Engineer: The target is a TubC N-terminal docking domain-containing protein from Planctomycetia, possibly just one domain of it. The site is mostly helical, and the binder is a nanobody.

Target sequence: MTARELLDELDRLRVRIVVEGGNTILRPEKGSNVAARMKQLEPDLARHRSELLELAGSDRWDQGWAVRRMAAADAAVAASGVPGTDPEVQAAVEQVLACHAERDRGGLEEWCQVIEQVVRDPKRRRRP

Starting nanobody: EVQLVESGGGLVQAGGSLRLSCVASGITISNNFMAWYRQPPGNERDWVATIHKGETEYADSVKGRFTVSRDNAKNTLYLQMNSLEPEDTATYYCWDFRGRIWGQGTLVTVSS

The predicted pose of the binder on its target:
């Protein structure tokens, strides 16, 4: 079952995808009887977790989280002494913005981590 | 040269209103991810409001009282602040994520 097909099945079952504390939670409508079907879907849900987050993320976009996450990465650059004009920092910034435009929570998190890793790299600290 | 300049700060009594402006030069801010932050005296900066393409989001402490907007023709970001409280006292900054640039800030003081 593809991730798109799986998302369509969750919609048919009236199961919402909710992201809480960085975890994905599947919430059936109250009073629905989908437990047996959801158990059958568990292997596909596990296999496609990242792609499901990407496909569903735009519908449940949390701007407050996104802005705080982006500001934390910016603060890491400021604290590091690596210039903000550093080409690898700038490239990662553009990827963060592309992920934001696509409402891609997983990608935004990953690229913010890349910014933080770039500025912690000992090789980067030796650049003029 | 990229520059953000905040203005419109001042002294206001609790319950009052102010409108802050952030004028951008050297970049076009339309559709950019931008935010208002504030730094209370002796504390760290924290976000207040964001705008991206036309969608807005607010920190819980200002929801219903503050409104962010953007005038593309004037290349200016605004923060309308209503029902001001003493806890809103801070230096307010605008921020553009793509440019990774902050303004110099404008001081807002809310007296009781």
């Amino acid at each position: 079952m593809t991730a798109r097909e799986l998302l369509d099945e969750l919609d048919r079952l009236r199961v919402r995808i909710v992201v809480e504390g960085g975890n994905t939670i599947l919430r059936p409508e109250k009073g629905s009887n989908v437990a047996a079907r959801m158990k059958q879907l568990e292997p596909d849900l596990a296999r496609h977790r990242s792609e499901l987050l990407e496909l569903a993320g735009s519908d449940r976009w949390d701007q407050g989280w996104a802005v705080r996450r982006m500001a934390a990465a910016d603060a890491a650059v400021a604290a590091s002494g690596v210039p903000g004009t550093d080409p690898e920092v700038q490239a990662a910034v553009e990827q963060v913005l592309a992920c934001h435009a696509e409402r891609d929570r997983g990608g935004l998190e990953e690229w913010c981590q890349v910014i933080e890793q770039v500025v912690r790299d000992p090789k980067r600290r030796r650049r003029p | 040269e990229v520059q953000l300049v905040e203005s419109g700060g001042g002294l206001v009594q609790a319950g009052g209103s102010l409108r802050l402006s952030c004028v951008a030069s050297g970049i076009t801010i339309s559709n950019n991810f931008m935010a208002w932050y504030r730094q209370p005296p002796g504390n760290e900066r924290d976000w207040v409001a964001t705008i991206h393409k036309g969608e807005t989001e607010y920190a819980d402490s200002v929801k219903g009282r503050f409104t962010v907007s953007r005038d593309n023709a004037k290349n200016t970001l605004y923060l309308q602040m209503n029902s001001l409280e003493p806890e809103d006292t801070a230096t307010y900054y605008c921020w553009d994520f793509r440019g990774r640039i902050w303004g110099q800030g404008t001081l807002v003081t809310v007296s009781s």

Numbering runs sequentially along each chain, without an antibody scheme. How do the two meet?

Analyst: The binder's F33, W47, W95 and F97 cover a largely nonpolar strip including target V67, M70, A71, V93, V96 and L97, with charged residues around it. All structures and binding changes here are computed, not measured. Each mutant is built on and compared with the incumbent, the best design so far.

Engineer: Take T50W, E55Y and F97L together. The binder's T50 touches target V67, E55 forms a salt bridge with target R103, and F97 lies against target M70, V93, V96 and L97. Does this mutant favour or disfavour binding?

Analyst: It strongly disfavours predicted binding, and the model cannot place the nanobody reliably. Crowding at 50, the lost charge or poorer filling at 97 could each contribute.

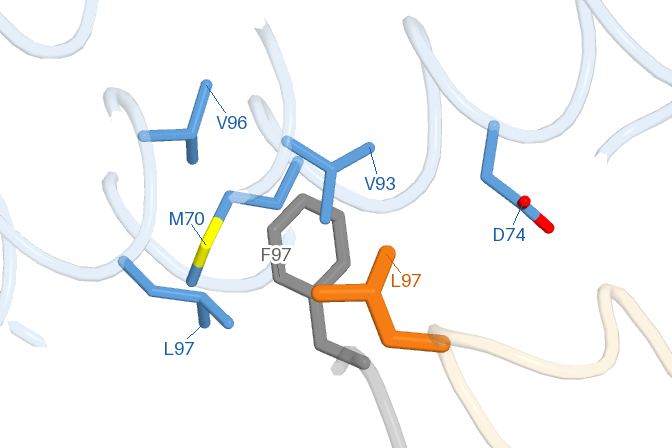
F97L near target M70, V93, V96 and L97, with the old side chain gray, the new one orange and target residues blue. Dashes in these pictures mark polar contacts in a single prediction; the description keeps to bonds found in a majority of the models.

Engineer: Now E55Q alone, neutralising the CDR2 partner of target R103. Is binding lower or higher?

Analyst: Predicted binding is much higher, and this becomes the incumbent. Q55 only grazes target A101 and R103, while the binder's H52 gains target L97 and F33 loses target V67. These contacts don't explain so large a gain.

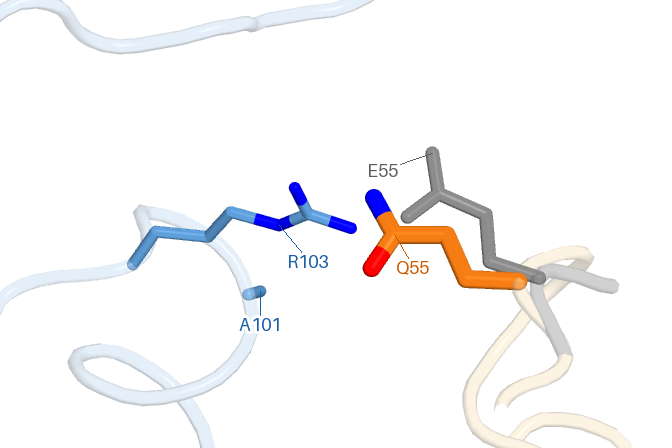
E55Q near target A101 and R103, with the old binder laid onto the new pose.

Engineer: The binder's H52 rests against target L97, H100 and A101, hydrogen bonding to that histidine. Would H52V make the binder worse or better?

Analyst: Much worse, by prediction. Valine hardly reaches target H100, and the framework's D46 and W47 lose target R68. A short, branched side chain probably cannot span the gap that a ring fills.

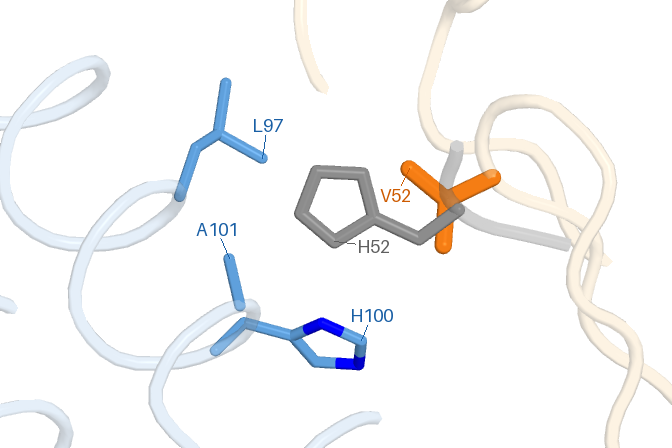
H52V beside target L97, H100 and A101.

Engineer: The binder's E57 touches target Q63 and pairs with target R103. Evaluate E57F: better binder, worse binder, or equivalent?

Analyst: About equivalent in the model, so the incumbent stays. The phenylalanine meets target W61, Q63, H100 and R103, and the binder's Q55 hydrogen bonds to R103, but contacts with target R68 go. New packing plausibly offsets the lost salt bridges.

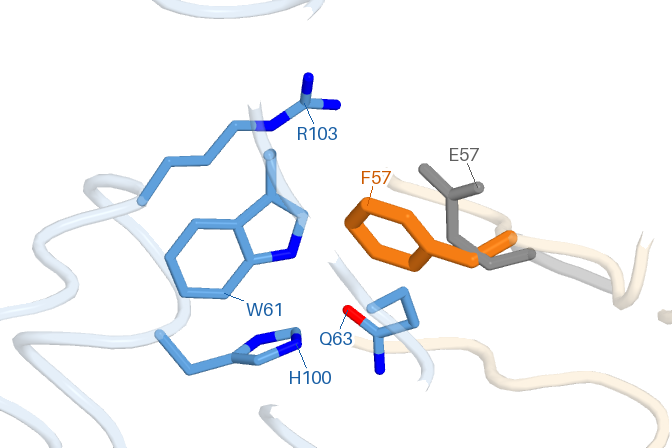
E57F among target W61, Q63, H100 and R103.

Engineer: In CDR3, the binder's R100 lies along target D74, V77 and G84. Does R100N favour or disfavour binding?

Analyst: It is predicted to disfavour binding heavily, and no dependable binding mode emerges. Asparagine may be too small to cover that patch.

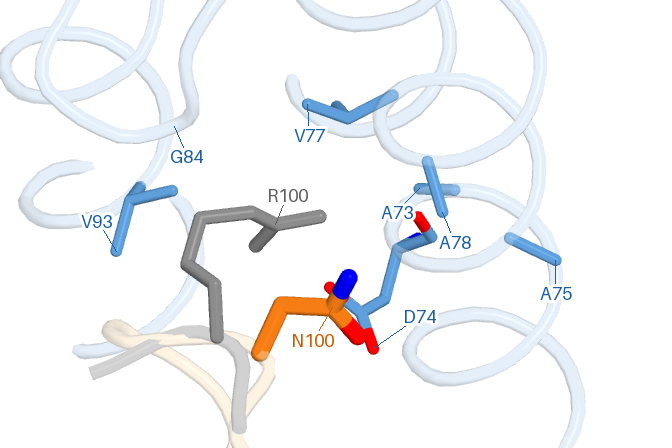
R100N near target D74, V77 and G84, with the variant laid onto the earlier design's pose.

Engineer: And R100H, putting an imidazole against those same target residues? Lower or higher?

Analyst: Computed binding is higher, and R100H joins E55Q in the incumbent. The histidine keeps those contacts and adds a hydrogen bond to target D74. The binder's R98 shifts from target L97 to V93 and makes a backbone hydrogen bond to target Q90. A compact ring that both packs and donates a hydrogen bond seems to suit this partly polar spot.

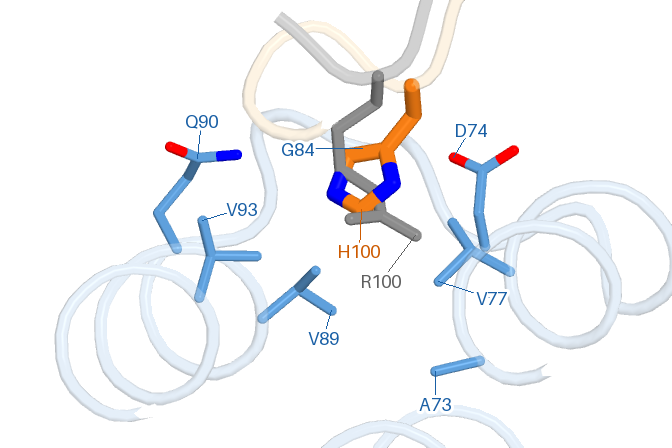
R100H beside target D74, V77, G84 and Q90.

Engineer: The binder's F97 sits among target M70, V93, V96 and L97. Would F97W make it worse or better?

Analyst: The prediction is far worse. Tryptophan keeps those neighbours, reaches target I115 and hydrogen bonds to the backbone of target V93, but the binder's H52 loses target L97 and R98 loses V93. The larger ring may push its neighbours out of position, so extra contacts need not mean a better fit.

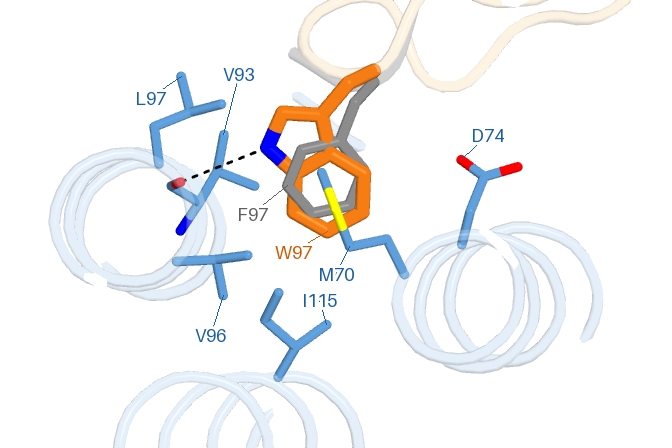
F97W among target M70, V93, V96, L97 and I115.

Engineer: Evaluate N31D, Q55E and H100N together. The binder's N31 has no lasting contact, Q55 brushes target R103, and H100 hydrogen bonds to target D74 while covering V77 and G84.

Analyst: A much worse binder in the prediction, with no trustworthy placement. Asparagine at 100 is a suspect, given R100N, but this mutant cannot separate its substitutions.

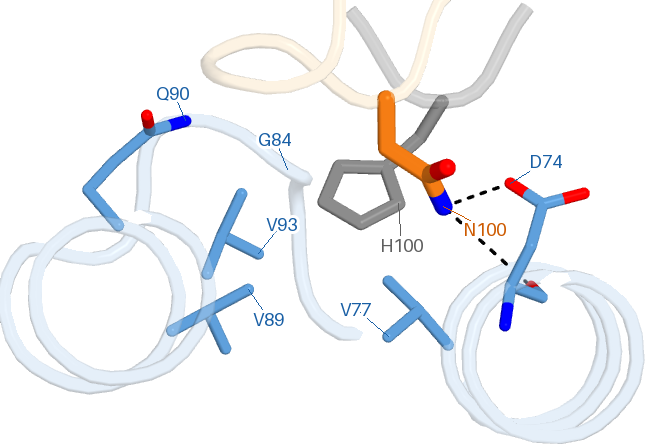
H100N near target D74, V77 and G84.

Engineer: Next come Q55R, F97Y and H100F. The binder's Q55 skims target R103, F97 fills the hollow by target M70 and V96, and H100 bonds to target D74. Do they favour or disfavour binding?

Analyst: They disfavour modelled binding. R55 puts a positive charge near target R103, and Y97 keeps its neighbours while adding target D74. F100 spreads onto target V89 and V93 but cannot hydrogen bond to D74. Repulsion and the missing bond are both plausible costs.

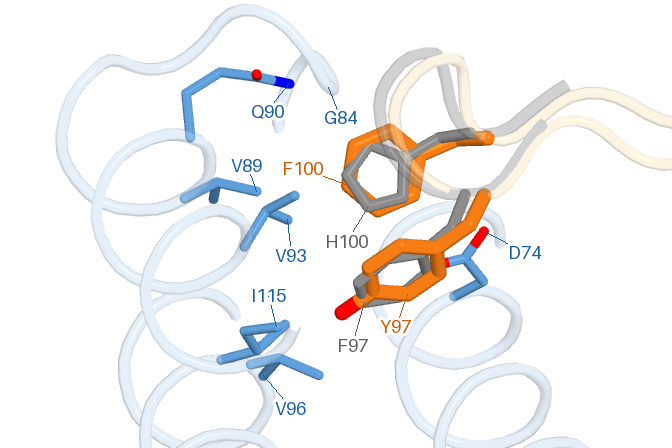
F97Y and H100F near target D74, V89, V93 and V96.

Engineer: Consider T50S, R98A and H100D. The binder's T50 hydrogen bonds to target Q63 and touches V67. Its R98 meets target Q90 and V93 and pairs with E94, and its H100 bonds to target D74. Is binding lower or higher?

Analyst: Far lower, as computed. S50 keeps Q63 but loses V67, A98 keeps only the backbone bond to Q90, and D100 sets a carboxylate beside target D74. That repulsion is a likely contributor, though it isn't isolated.

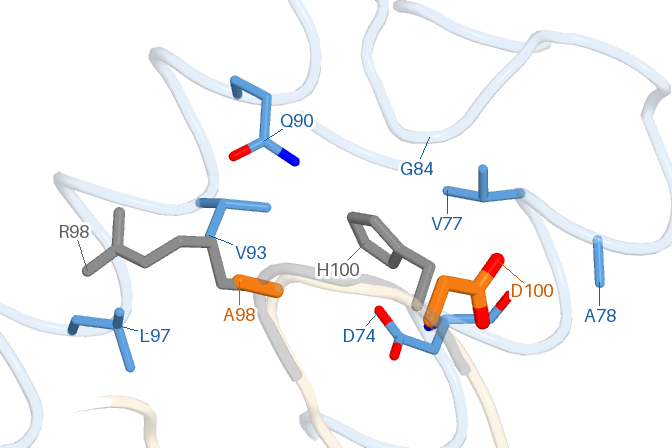
H100D and R98A near target D74, Q90 and V93.

Engineer: Would F33I, W95F and I101E make the binder worse or better? Its F33 contacts target M70, L97 and H100. Its W95 covers target M70 and A71 and hydrogen bonds to D74, which I101 just brushes.

Analyst: Much worse, the model suggests, and the docking becomes uncertain. Two central side chains shrink, the indole's hydrogen bond donor goes, and an acid may end up near target D74. Any of these could be responsible.

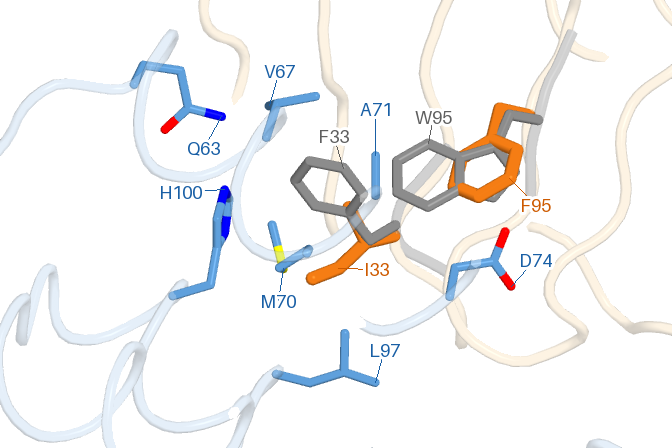
F33I and W95F near target M70, A71, D74, L97 and H100.

Engineer: Evaluate N31G, H52F and H100N. The binder's N31 makes no consistent contact, H52 touches target L97 and bonds to target H100, and the binder's own H100 engages target D74, V77 and G84.

Analyst: A worse binder by prediction. G31 stays clear of the target, and F52 keeps L97 without the hydrogen bond. N100 still touches D74 but loses its bond there, along with V77 and G84. That fits asparagine being too small, though the other substitutions could matter.

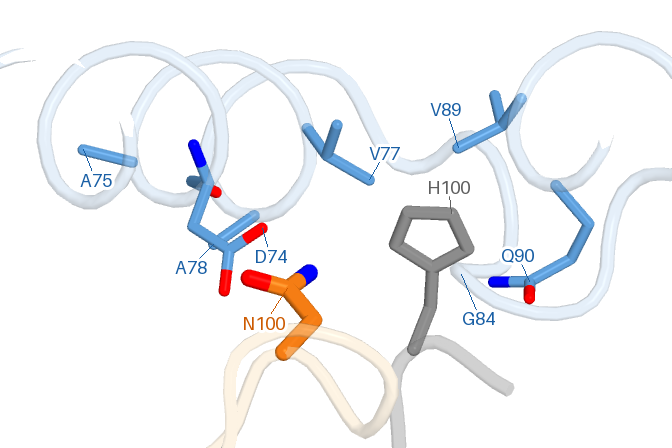
H100N beside target D74, V77 and G84.

Engineer: Now N31G and H52F, from the same starting contacts, with R98N. The binder's R98 has its backbone bond to target Q90, contact with V93 and salt bridge to E94. Does this set favour or disfavour binding?

Analyst: It favours predicted binding, and all three substitutions enter the incumbent. G31 remains uninvolved, F52 rests on target L97, and N98 keeps just the backbone bond. The binder's H100 gains a hydrogen bond to target Q90, and F33 regains target V67. No single substitution can take the credit. Since the previous mutant shares N31G and H52F, the difference between them lies in keeping histidine at 100, introducing N98, or both.

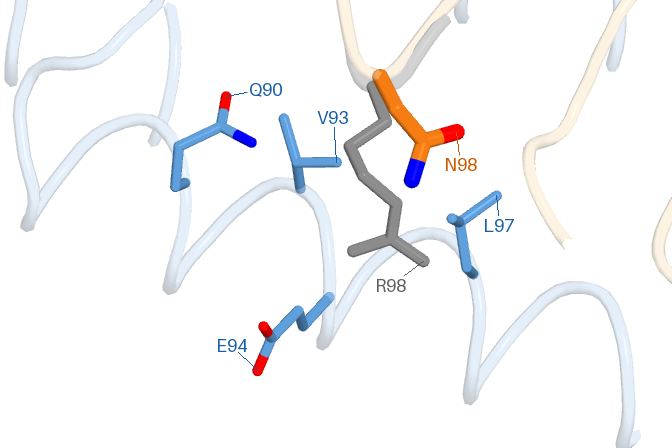
R98N near target Q90, V93, E94 and L97.

Engineer: The binder's F33 in CDR1 now contacts target V67, M70, L97 and H100. Is binding lower or higher after F33R?

Analyst: It is expected to be far lower, and the model finds no convincing complex. Burying a charge among those mostly nonpolar residues is probably costly, and the ring's packing is lost too.

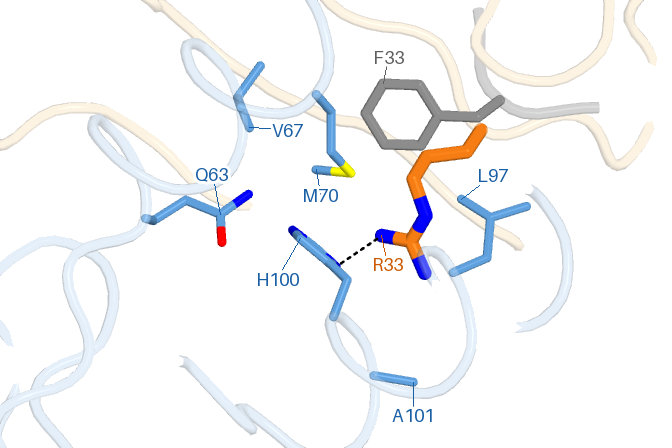
F33R near target V67, M70, L97 and H100.

Engineer: The binder's H100 hydrogen bonds to target D74 and Q90 and covers V77 and G84. Would H100Y make it worse or better?

Analyst: Far worse in the model. Tyrosine still lies against D74, V77 and G84, but neither hydrogen bond survives, and the binder's D46 loses its salt bridge to target R68. A ring alone seems insufficient here; histidine's nitrogens apparently sit where the polar partners are.

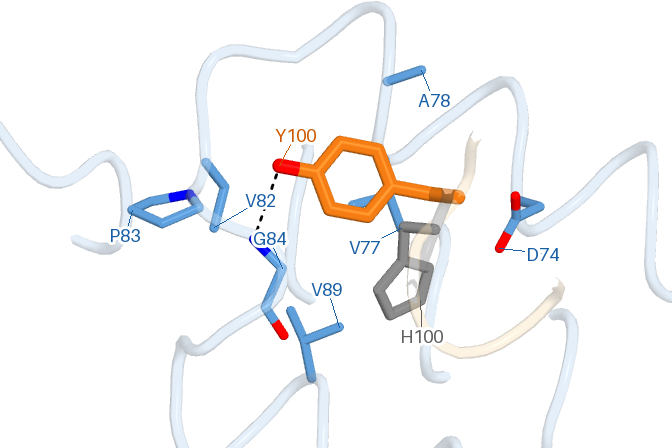
H100Y beside target D74, V77 and G84.

Engineer: Evaluate T50P, where the binder's threonine bonds to target Q63 and touches V67.

Analyst: A worse binder, as predicted. Proline keeps V67 but has no hydroxyl for Q63. The binder's E57 also loses its salt bridge to target R103, and its H100 loses the bond to target Q90, despite some new packing. Proline may distort the strand as well.

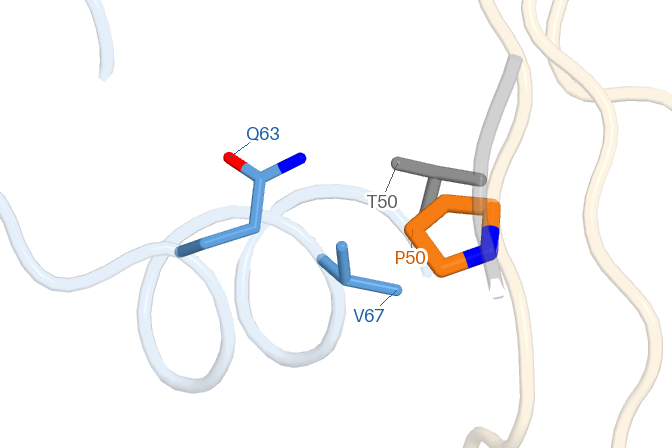
T50P beside target Q63 and V67.

Engineer: The binder's Q55 only skims target H100 and R103. Does Q55E favour or disfavour binding?

Analyst: It does neither in the prediction, so Q55 stays. The salt bridge to target R103 returns without clear benefit. The large gain from E55Q therefore seems to depend on the surrounding sequence, and is no general rule against glutamate here.

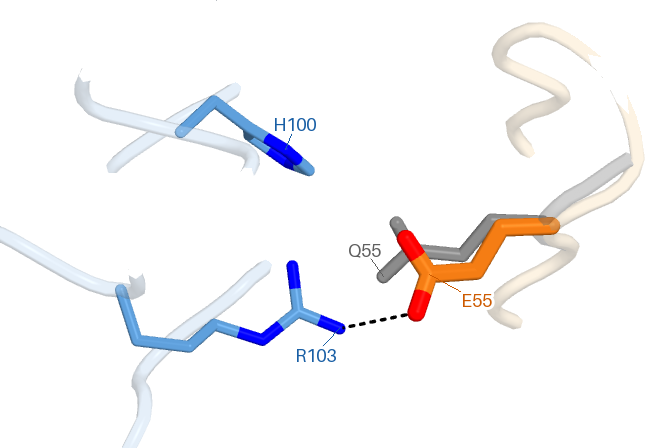
Q55E near target H100 and R103.

Engineer: Which design is best overall?

Analyst: The one carrying N31G, H52F, E55Q, R98N and R100H. Its predicted binding is far better than the starting nanobody's, and its modelled interface is confident.

Final sequence: EVQLVESGGGLVQAGGSLRLSCVASGITISGNFMAWYRQPPGNERDWVATIFKGQTEYADSVKGRFTVSRDNAKNTLYLQMNSLEPEDTATYYCWDFNGHIWGQGTLVTVSS

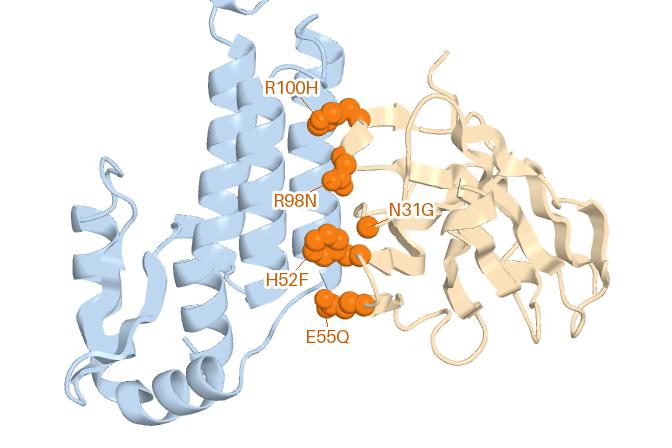
The whole final complex, with the target pale blue, the binder pale orange and side chains that differ from the start as orange spheres.

Engineer: What does this target want from a binder?

Analyst: The predictions favour an aromatic core of the right size: binder F33 against target V67, M70 and L97, F97 in the hollow by target M70, V93 and V96, and W95 covering target A71 while bonding to D74. W95 is only changed alongside other residues, so its role rests mainly on its contacts.

Around that core, they favour histidine at binder position 100 for target D74 and Q90, threonine at 50 for target Q63 and V67, and a ring at 52 against target L97. The framework's Y37 and W47 add contact with target V67, and D46 pairs with target R68. Position 55 can take glutamine or glutamate in the final design, while 57 and 98 appear not to need their salt bridges.

The predictions argue against arginine at 33, proline at 50, valine at 52, tryptophan at 97, and asparagine or tyrosine at 100. Like charges beside target D74 or R103 also look unfavourable, though that evidence comes only from combined substitutions.